Client: What chemical problem does this site on the EVE domain-containing protein pose?

The target sequence is MTRTWVLVASRDHARRGLAEGFVMANHGKRAPVARMSVGDRVLIYSPTTTYPKGEPLRAITFAGEVTGEGPEPSTVIEGGWRRAAALREVEPIPLAEVKDHLPTSRIRFGFFELPDDDAAAIWRLLPS

The starting minibinder is QELTDEEIYEIYRNDPIYIALREAIEEGDPEVSEEERELYRRTEELFREDPREGFRVHLRLIDLLSQ

A model of the two together, with the target as the first chain:
């Protein structure tokens, strides 16, 4: 059963993941990316355009698919972990447009699974 | 190279997880724990007075939120 994960990252950090073919969660914690399986979907929610300095964005900015078999050492954070994934950047979908399907309190955990119905609803909003 | 106080402030106030917590607190979300609210309050108070201690409290908050 394919799962859908929401990960929280600034847009500029997620762009690095697109360029280098990976995702990271919770400042490089291993456990979040270890829970993923090949073929799982990912959505990246970006509170800001850049980190540590930037502007509010509060939007889904990337969608993708996990491609790596397991966690691997990060190239961004020493001692951190990443997961190989193929991302695409999307026209930002404001949080206000998806709040019925994206539980905003869960965003503070930096990583969480979406129920299938919520994931499908959000996925239909993505440009192809 | 050692971070300046300004750089420390920008790091924690713009942390995506910290931003999401602030927004949940401002919305009055009942699922935010008292420990999360206390650590957030302490971080906000410490920023102006002792940014390095504020950063340590912020790291504990992020660790609490990270599963």
């Amino acid at each position: 059963m394919t799962r859908t994960w929401v990960l929280v990252a600034s847009r500029d950090h997620a762009r690095r993941g697109l360029a280098e073919g990976f995702v990271m969660a919770n400042h490089g914690k291993r456990a979040p990316v270890a829970r993923m399986s090949v073929g799982d979907r990912v959505l990246i929610y970006s509170p800001t355009t850049t980190y540590p300095k930037g502007e509010p964005l509060r939007a889904i900015t990337f969608a993708g698919e996990v491609t790596g078999e397991g966690p691997e050492p990060s190239t961004v954070i020493e001692g951190g972990w990443r997961r190989a994934a193929a991302l695409r950047e999307v026209e930002p979908i404001p949080l206000a447009e998806v709040k019925d399907h994206l539980p905003t309190s869960r965003i503070r955990f930096g990583f969480f699974e979406l129920p299938d119905d919520d994931a499908a609803a959000i996925w239909r909003l993505l440009p192809s | 190279q050692e971070l300046t106080d300004e750089e420390i402030y920008e790091i924690y106030r713009n942390d995506p997880i910290y931003i999401a917590l602030r927004e949940a607190i401002e919305e009055g979300d009942p699922e935010v724990s008292e420990e999360e609210r206390e650590l957030y309050r302490r971080t906000e108070e410490l920023f102006r007075e002792d940014p390095r201690e504020g950063f340590r409290v912020h790291l504990r908050l992020i660790d609490l939120l990270s599963q």

Consultant: The site mixes positively charged arginines and lysines with polar loops and exposed rings. A binder has to cover the hydrocarbon surfaces while leaving charged and polar groups with partners or water. All structures and binding changes here are computed, not measured.

Client: Binder Leu21 rests against target Arg108, and binder Asp63 forms a salt bridge with target Lys29. Tell me what L21A with D63N does to predicted affinity.

Consultant: Lowers it. No reliable pose emerges. Alanine offers less surface and asparagine has no charge, so either could be responsible.

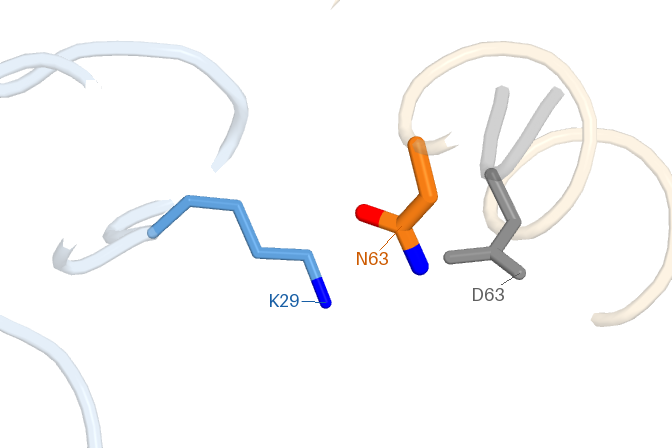
D63N is shown beside target Lys29, with the old side chain gray, the new one orange and target residues blue. Each close-up shows one of several predicted models, with close polar atoms joined by dashes; the description keeps to bonds found in a majority of the models.

Client: Binder Leu65 contacts target Arg108 and Phe109, and binder Ser66 meets target Asn26 and Lys29. Is the L65K, S66Y design predicted to bind more strongly?

Consultant: No, more weakly, and its placement is uncertain. Lysine may be repelled by the arginine, or tyrosine may be too bulky.

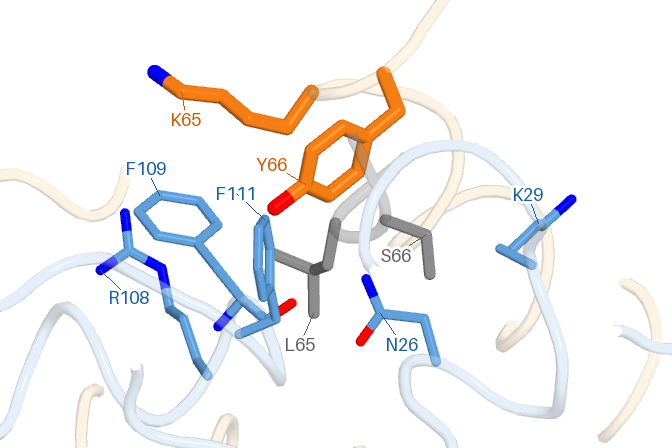
S66Y and L65K are laid onto the earlier pose, near target Asn26, Lys29, Arg108 and Phe109.

Client: Asp29, in a binder loop, only grazes target Ser105. Does D29L help or hurt?

Consultant: It helps predicted binding and is carried forward. Leu29 packs against that serine, as binder Glu31 now does, though binder Ile11 loses contact with target Pro52. Leucine probably covers this patch without the cost of stripping water from a charge.

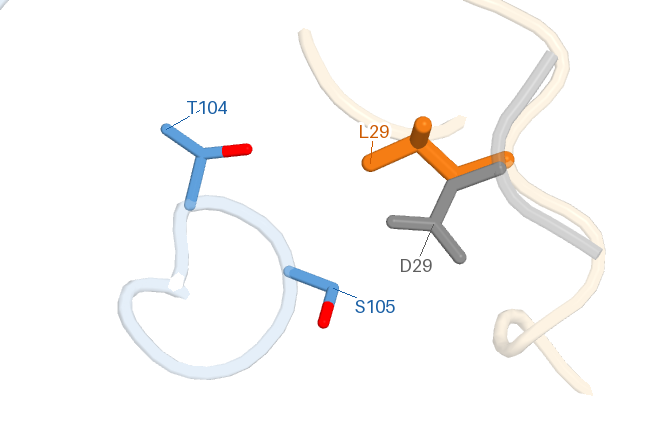
D29L is shown with target Thr104 and Ser105.

Client: Binder Leu21 and Leu29 lie against target Arg108 and Ser105, respectively. Is L21I with L29D a gain or a loss?

Consultant: A predicted loss, with no dependable pose. Undoing the previous gain may be enough to explain it, so isoleucine's effect is unknown.

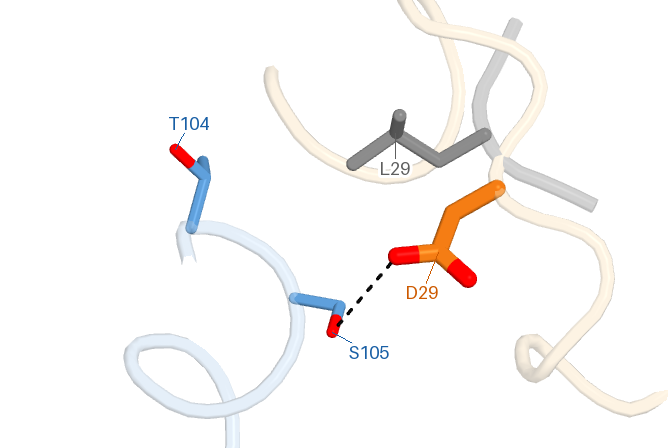
L29D is shown with target Thr104 and Ser105.

Client: Binder Glu31 touches target Ser105, and its backbone hydrogen-bonds to target Arg108. Tell me what E31Y does to affinity.

Consultant: Lowers it sharply in the prediction, leaving the new contacts unclear. A large neutral ring may distort the loop, and it removes negative charge near the arginine.

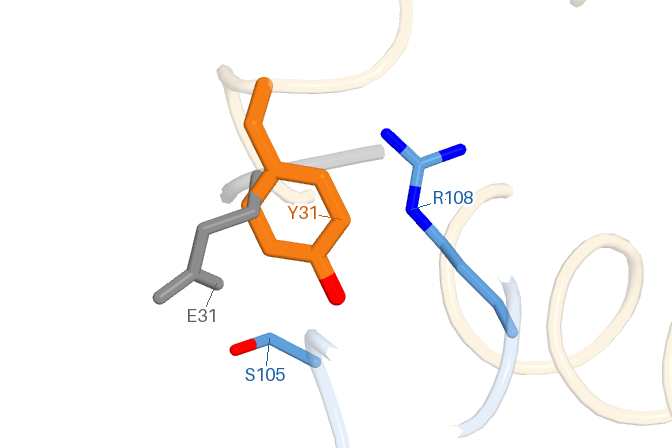
E31Y is shown with target Ser105 and Arg108.

Client: Binder Pro16 sits against target Pro47 and Tyr51, and binder Leu65 against target Arg108 and Phe109. Is P16D with L65I predicted to bind more strongly?

Consultant: No, far more weakly, without a settled pose. Both mutations could disturb nonpolar packing, but this design cannot separate them.

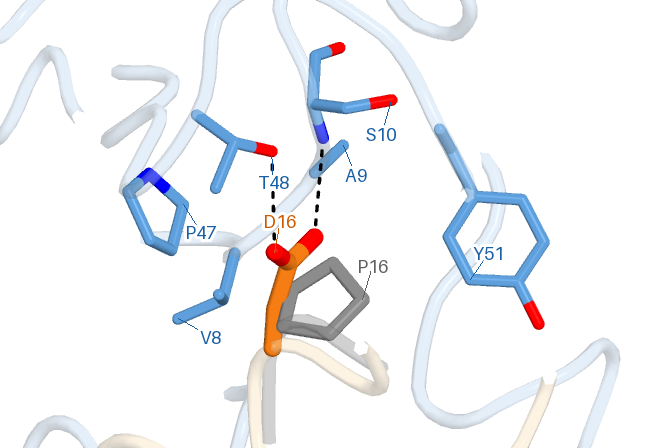
P16D is shown near target Ala9, Pro47 and Tyr51.

Client: Binder Ile17 contacts target Asn26, Arg108 and Gly110, while binder Ile62 brushes target His27. Does I17E with I62S help or hurt?

Consultant: It hurts predicted binding badly, and no trustworthy pose results. Glutamate may bury an unpaired charge, or serine may weaken the binder's own packing.

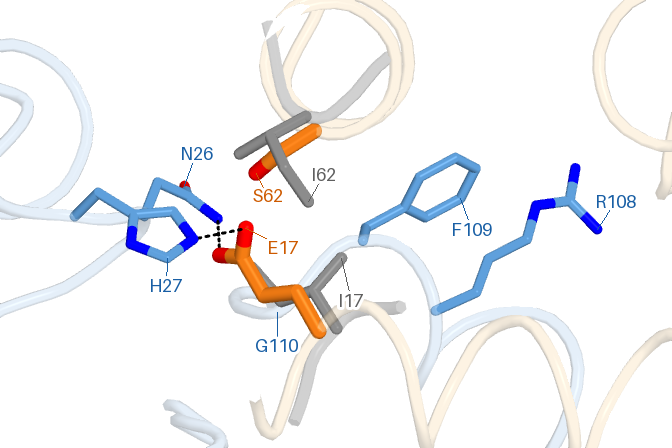
I17E and I62S are shown near target Asn26, His27, Arg108 and Gly110.

Client: Glu23, on the binder's second helix, forms a salt bridge with target Arg58. Is E23Q a gain or a loss?

Consultant: A predicted loss. Gln23 only skims target Tyr45, Arg58 and Leu95. Glutamine is nearly the same size as glutamate, so the charge probably matters.

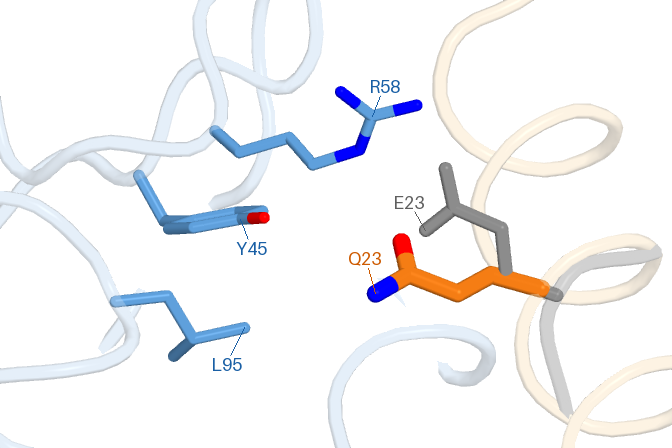
E23Q is shown with target Tyr45, Arg58 and Leu95.

Client: Glu36, on the binder's third helix, lies against target Arg108 in a salt bridge. Tell me what E36Q does to predicted affinity.

Consultant: Lowers it greatly. The binder's position becomes uncertain. An amide cannot balance the arginine's charge, which suggests that this pairing anchors the interface.

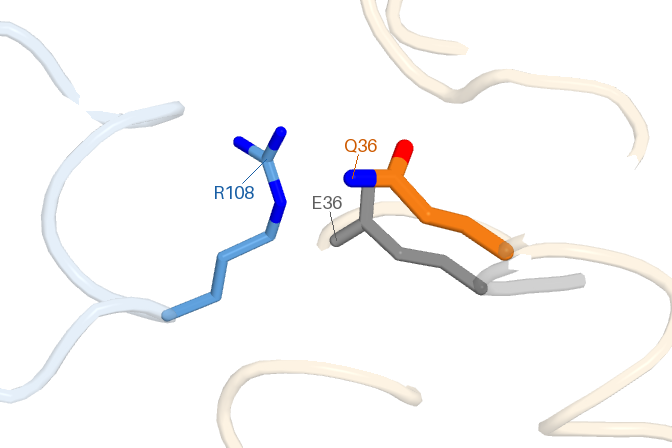
E36Q is laid onto the earlier pose beside target Arg108.

Client: Binder Asp15 hydrogen-bonds to target His27, and binder Leu29 covers target Ser105. Is D15G with L29M predicted to bind more strongly?

Consultant: No, more weakly. Met29 keeps the serine contact, while Gly15 loses the hydrogen bond and scarcely reaches target Tyr51. That loss is a plausible cause, though methionine may contribute.

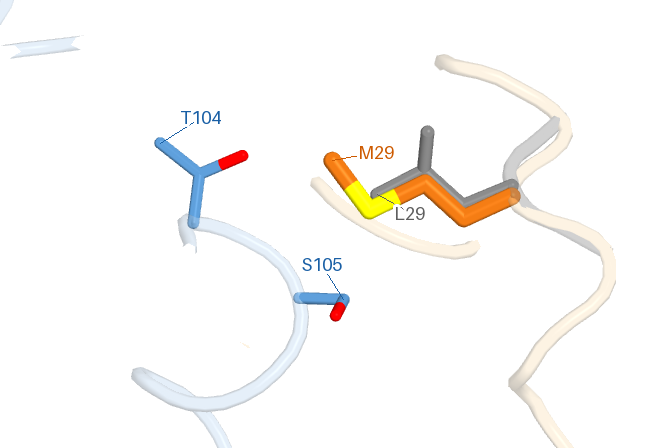
L29M is shown with target Thr104 and Ser105.

Client: Binder Asn14 touches target Tyr51 and Pro52, hydrogen-bonding to the proline's backbone, and binder Asp15 bonds to target His27. Does N14I with D15H help or hurt?

Consultant: It hurts greatly in the prediction, with no reliable pose. Isoleucine's side chain cannot hydrogen-bond, and histidine may fit poorly where aspartate sits.

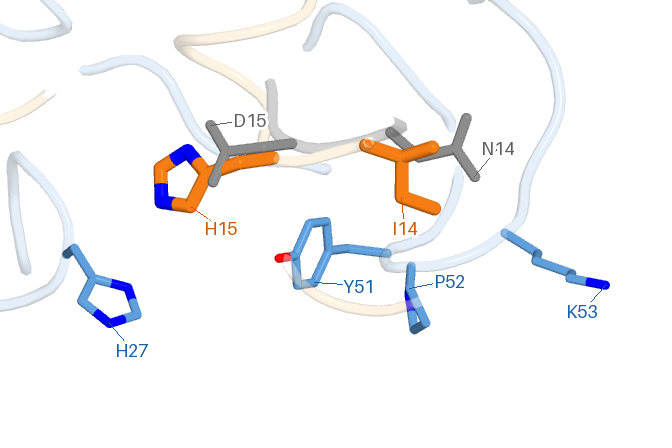
N14I and D15H are shown with target His27, Tyr51, Pro52 and Lys53.

Client: Binder Ile11 hydrogen-bonds through its backbone to target Tyr51, and binder Leu29 meets target Ser105. Is I11R with L29R a gain or a loss?

Consultant: A large predicted loss. The contacts are unresolved, but added positive charge probably suits this basic surface poorly.

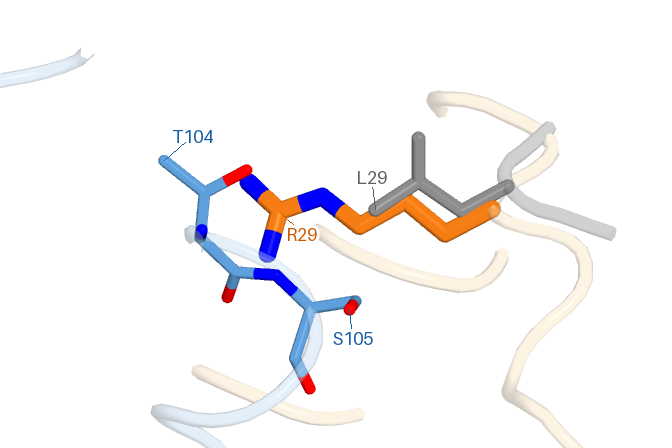
L29R is laid onto the earlier pose beside target Thr104 and Ser105.

Client: Ser66, near the binder's C-terminus, rests on target Asn26 and Lys29. Tell me what S66T does to predicted affinity.

Consultant: Raises it greatly, so it joins D29L in the best design so far. Thr66 touches the same residues, so the contacts don't explain the gain. Its extra methyl might improve the fit or steady the loop.

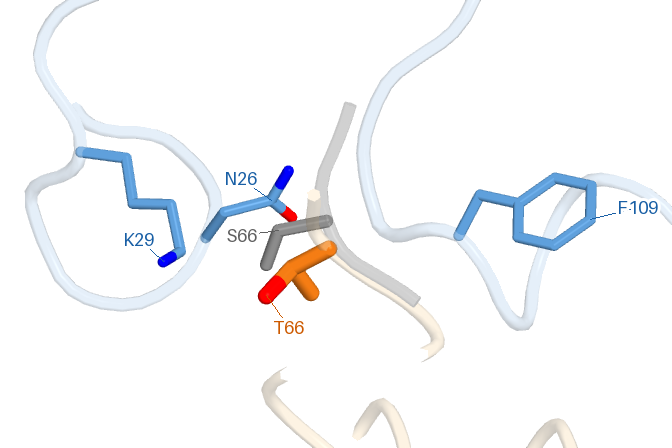
S66T is shown with target Asn26, Lys29 and Phe109.

Client: Leu65, on the binder's fourth helix, spans target Arg108 and Phe109. Is L65I alone predicted to strengthen binding?

Consultant: No, it appears to weaken it. Ile65 keeps the arginine but loses the phenylalanine. Binder Glu27 also loses its salt bridge to target Lys99, and binder Val32 its contact with target Arg108. Branching nearer the backbone probably gives a poorer fit to the ring.

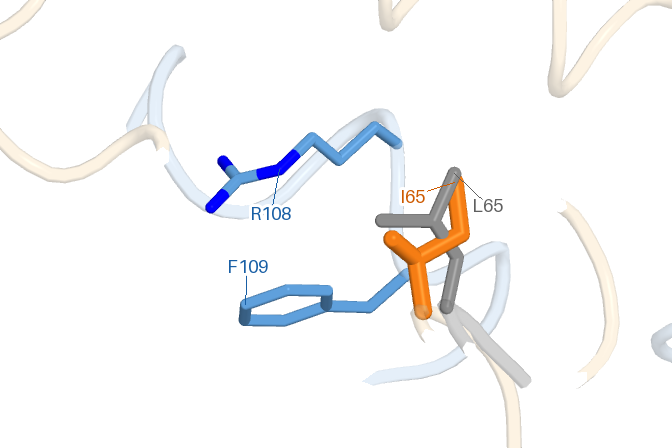
L65I is shown with target Arg108 and Phe109.

Client: Pro16 begins the binder's second helix, against target Pro47 and Tyr51. Does P16D alone help or hurt?

Consultant: It hurts predicted binding. Asp16 hydrogen-bonds to target Thr48 and the backbone of target Ser10, and keeps the proline contact, but leaves the tyrosine. The new bonds apparently fail to repay the lost packing and the cost of dehydrating a carboxylate.

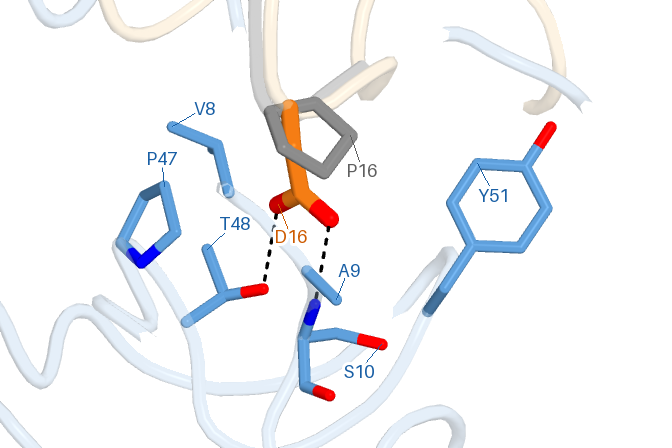
P16D is shown near target Ser10, Pro47, Thr48 and Tyr51.

Client: Binder Asn14 still touches target Tyr51 and bonds to target Pro52. Binder Ile17 now only grazes target Asn26, His27, Arg108 and Gly110. Is N14G with I17N a gain or a loss?

Consultant: A predicted gain, and both are kept. Gly14 gives up the hydrogen bond and most of its contact, while Asn17 hydrogen-bonds to target Asn26, His27 and the Arg108 backbone. A neutral amide, both donor and acceptor, probably suits that polar patch, although neither mutation is tested alone.

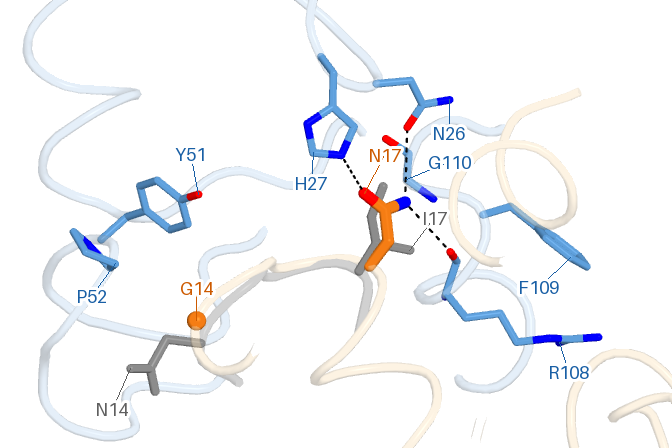
I17N and N14G are shown near target Asn26, His27, Tyr51, Pro52 and Arg108.

Client: Binder Glu10 forms a salt bridge with target Lys53, while binder Tyr18 has no lasting target contact. Is E10D with Y18I predicted to bind more strongly?

Consultant: Yes, it appears to, and both carry forward. Asp10 touches the lysine without the salt bridge, and binder Ile19 gains contact with target Pro47. The second helix may settle differently, but the contacts offer no clear explanation.

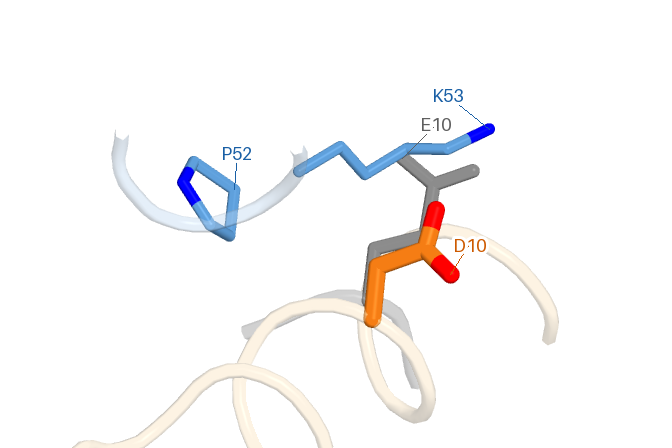
E10D is shown with target Pro52 and Lys53.

Client: Ile11, on the binder's first helix, has that backbone bond to target Tyr51. Does I11L help or hurt?

Consultant: Neither, by prediction, so Ile11 stays. Leu11 keeps the bond and packs against target Tyr51 and Pro52. Binder Ile62 gains contact with target His27, but binder Leu65 loses target Phe109, so the changes may cancel.

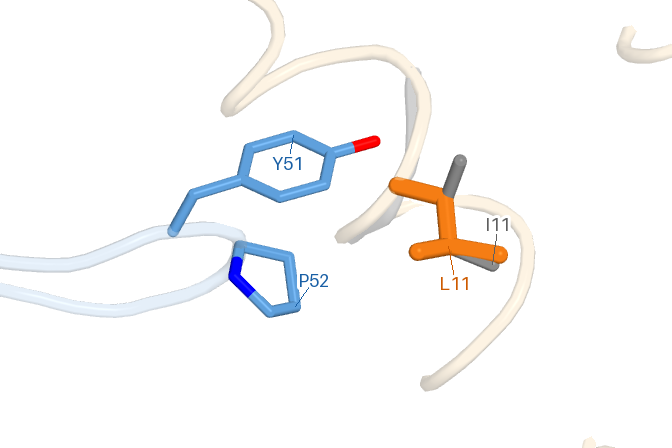
I11L is shown with target Tyr51 and Pro52.

Client: Binder Leu21 and Leu65 both contact target Arg108, and Leu65 also meets target Phe109. Is L21Y with L65Q a gain or a loss?

Consultant: A large predicted loss. Tyr21 still touches the arginine, while Gln65 keeps only the phenylalanine. Despite some new packing elsewhere, binder Asn17 and Glu31 lose their hydrogen bonds to that arginine, and binder Ala20 loses contact with it. The pair probably disrupts the fit around it.

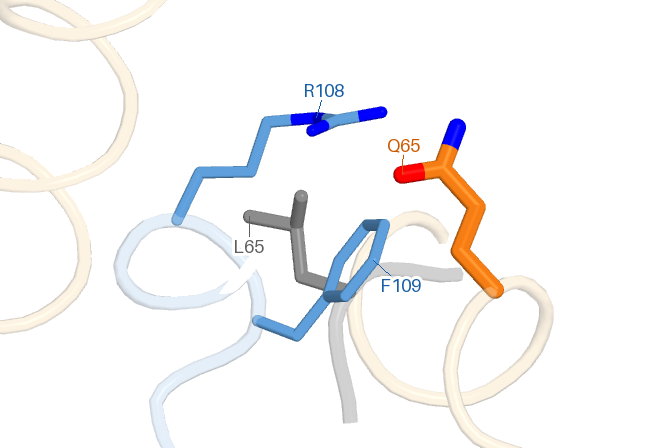
L65Q is shown with target Arg108 and Phe109, with the old binder laid onto the new pose.

Client: Which design comes out best overall?

Consultant: The one carrying E10D, N14G, I17N, Y18I, D29L and S66T. It is predicted to bind far better than the start, with a confidently modelled interface.

Its sequence is QELTDEEIYDIYRGDPNIIALREAIEEGLPEVSEEERELYRRTEELFREDPREGFRVHLRLIDLLTQ

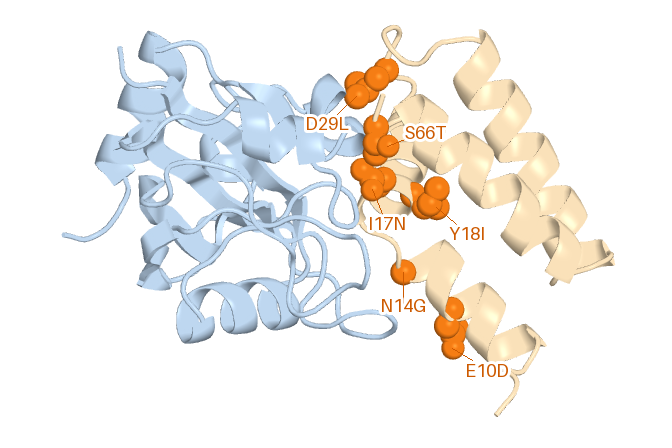
The final complex shows the target in pale blue and the binder in pale orange, with side chains that differ from the start as orange spheres.

Client: What does this target want from a binder?

Consultant: The predictions favor surrounding target Arg108 with both hydrocarbon and polar partners. Binder Ala20, Leu21 and Leu65 supply packing, Glu36 a negative charge, and Glu31 a backbone hydrogen bond. Shape counts too, since leucine at binder position 65 reaches target Phe109 where isoleucine does not.

Elsewhere on the binder, they favor an acid at 23 for target Arg58, proline at 16 against target Pro47 and Tyr51, leucine at 29 over target Ser105, and threonine at 66 beside target Asn26 and Lys29. Binder Asp15 and Asn17 appear to suit the polar patch around target His27, though that evidence comes from paired mutations.

They disfavor neutralizing binder Glu23 or Glu36, putting tyrosine at 31, and trading the proline's packing for a hydrogen-bonding acid. Designs that add lysine or arginine also fare poorly, so extra positive charge facing this basic site is probably best avoided.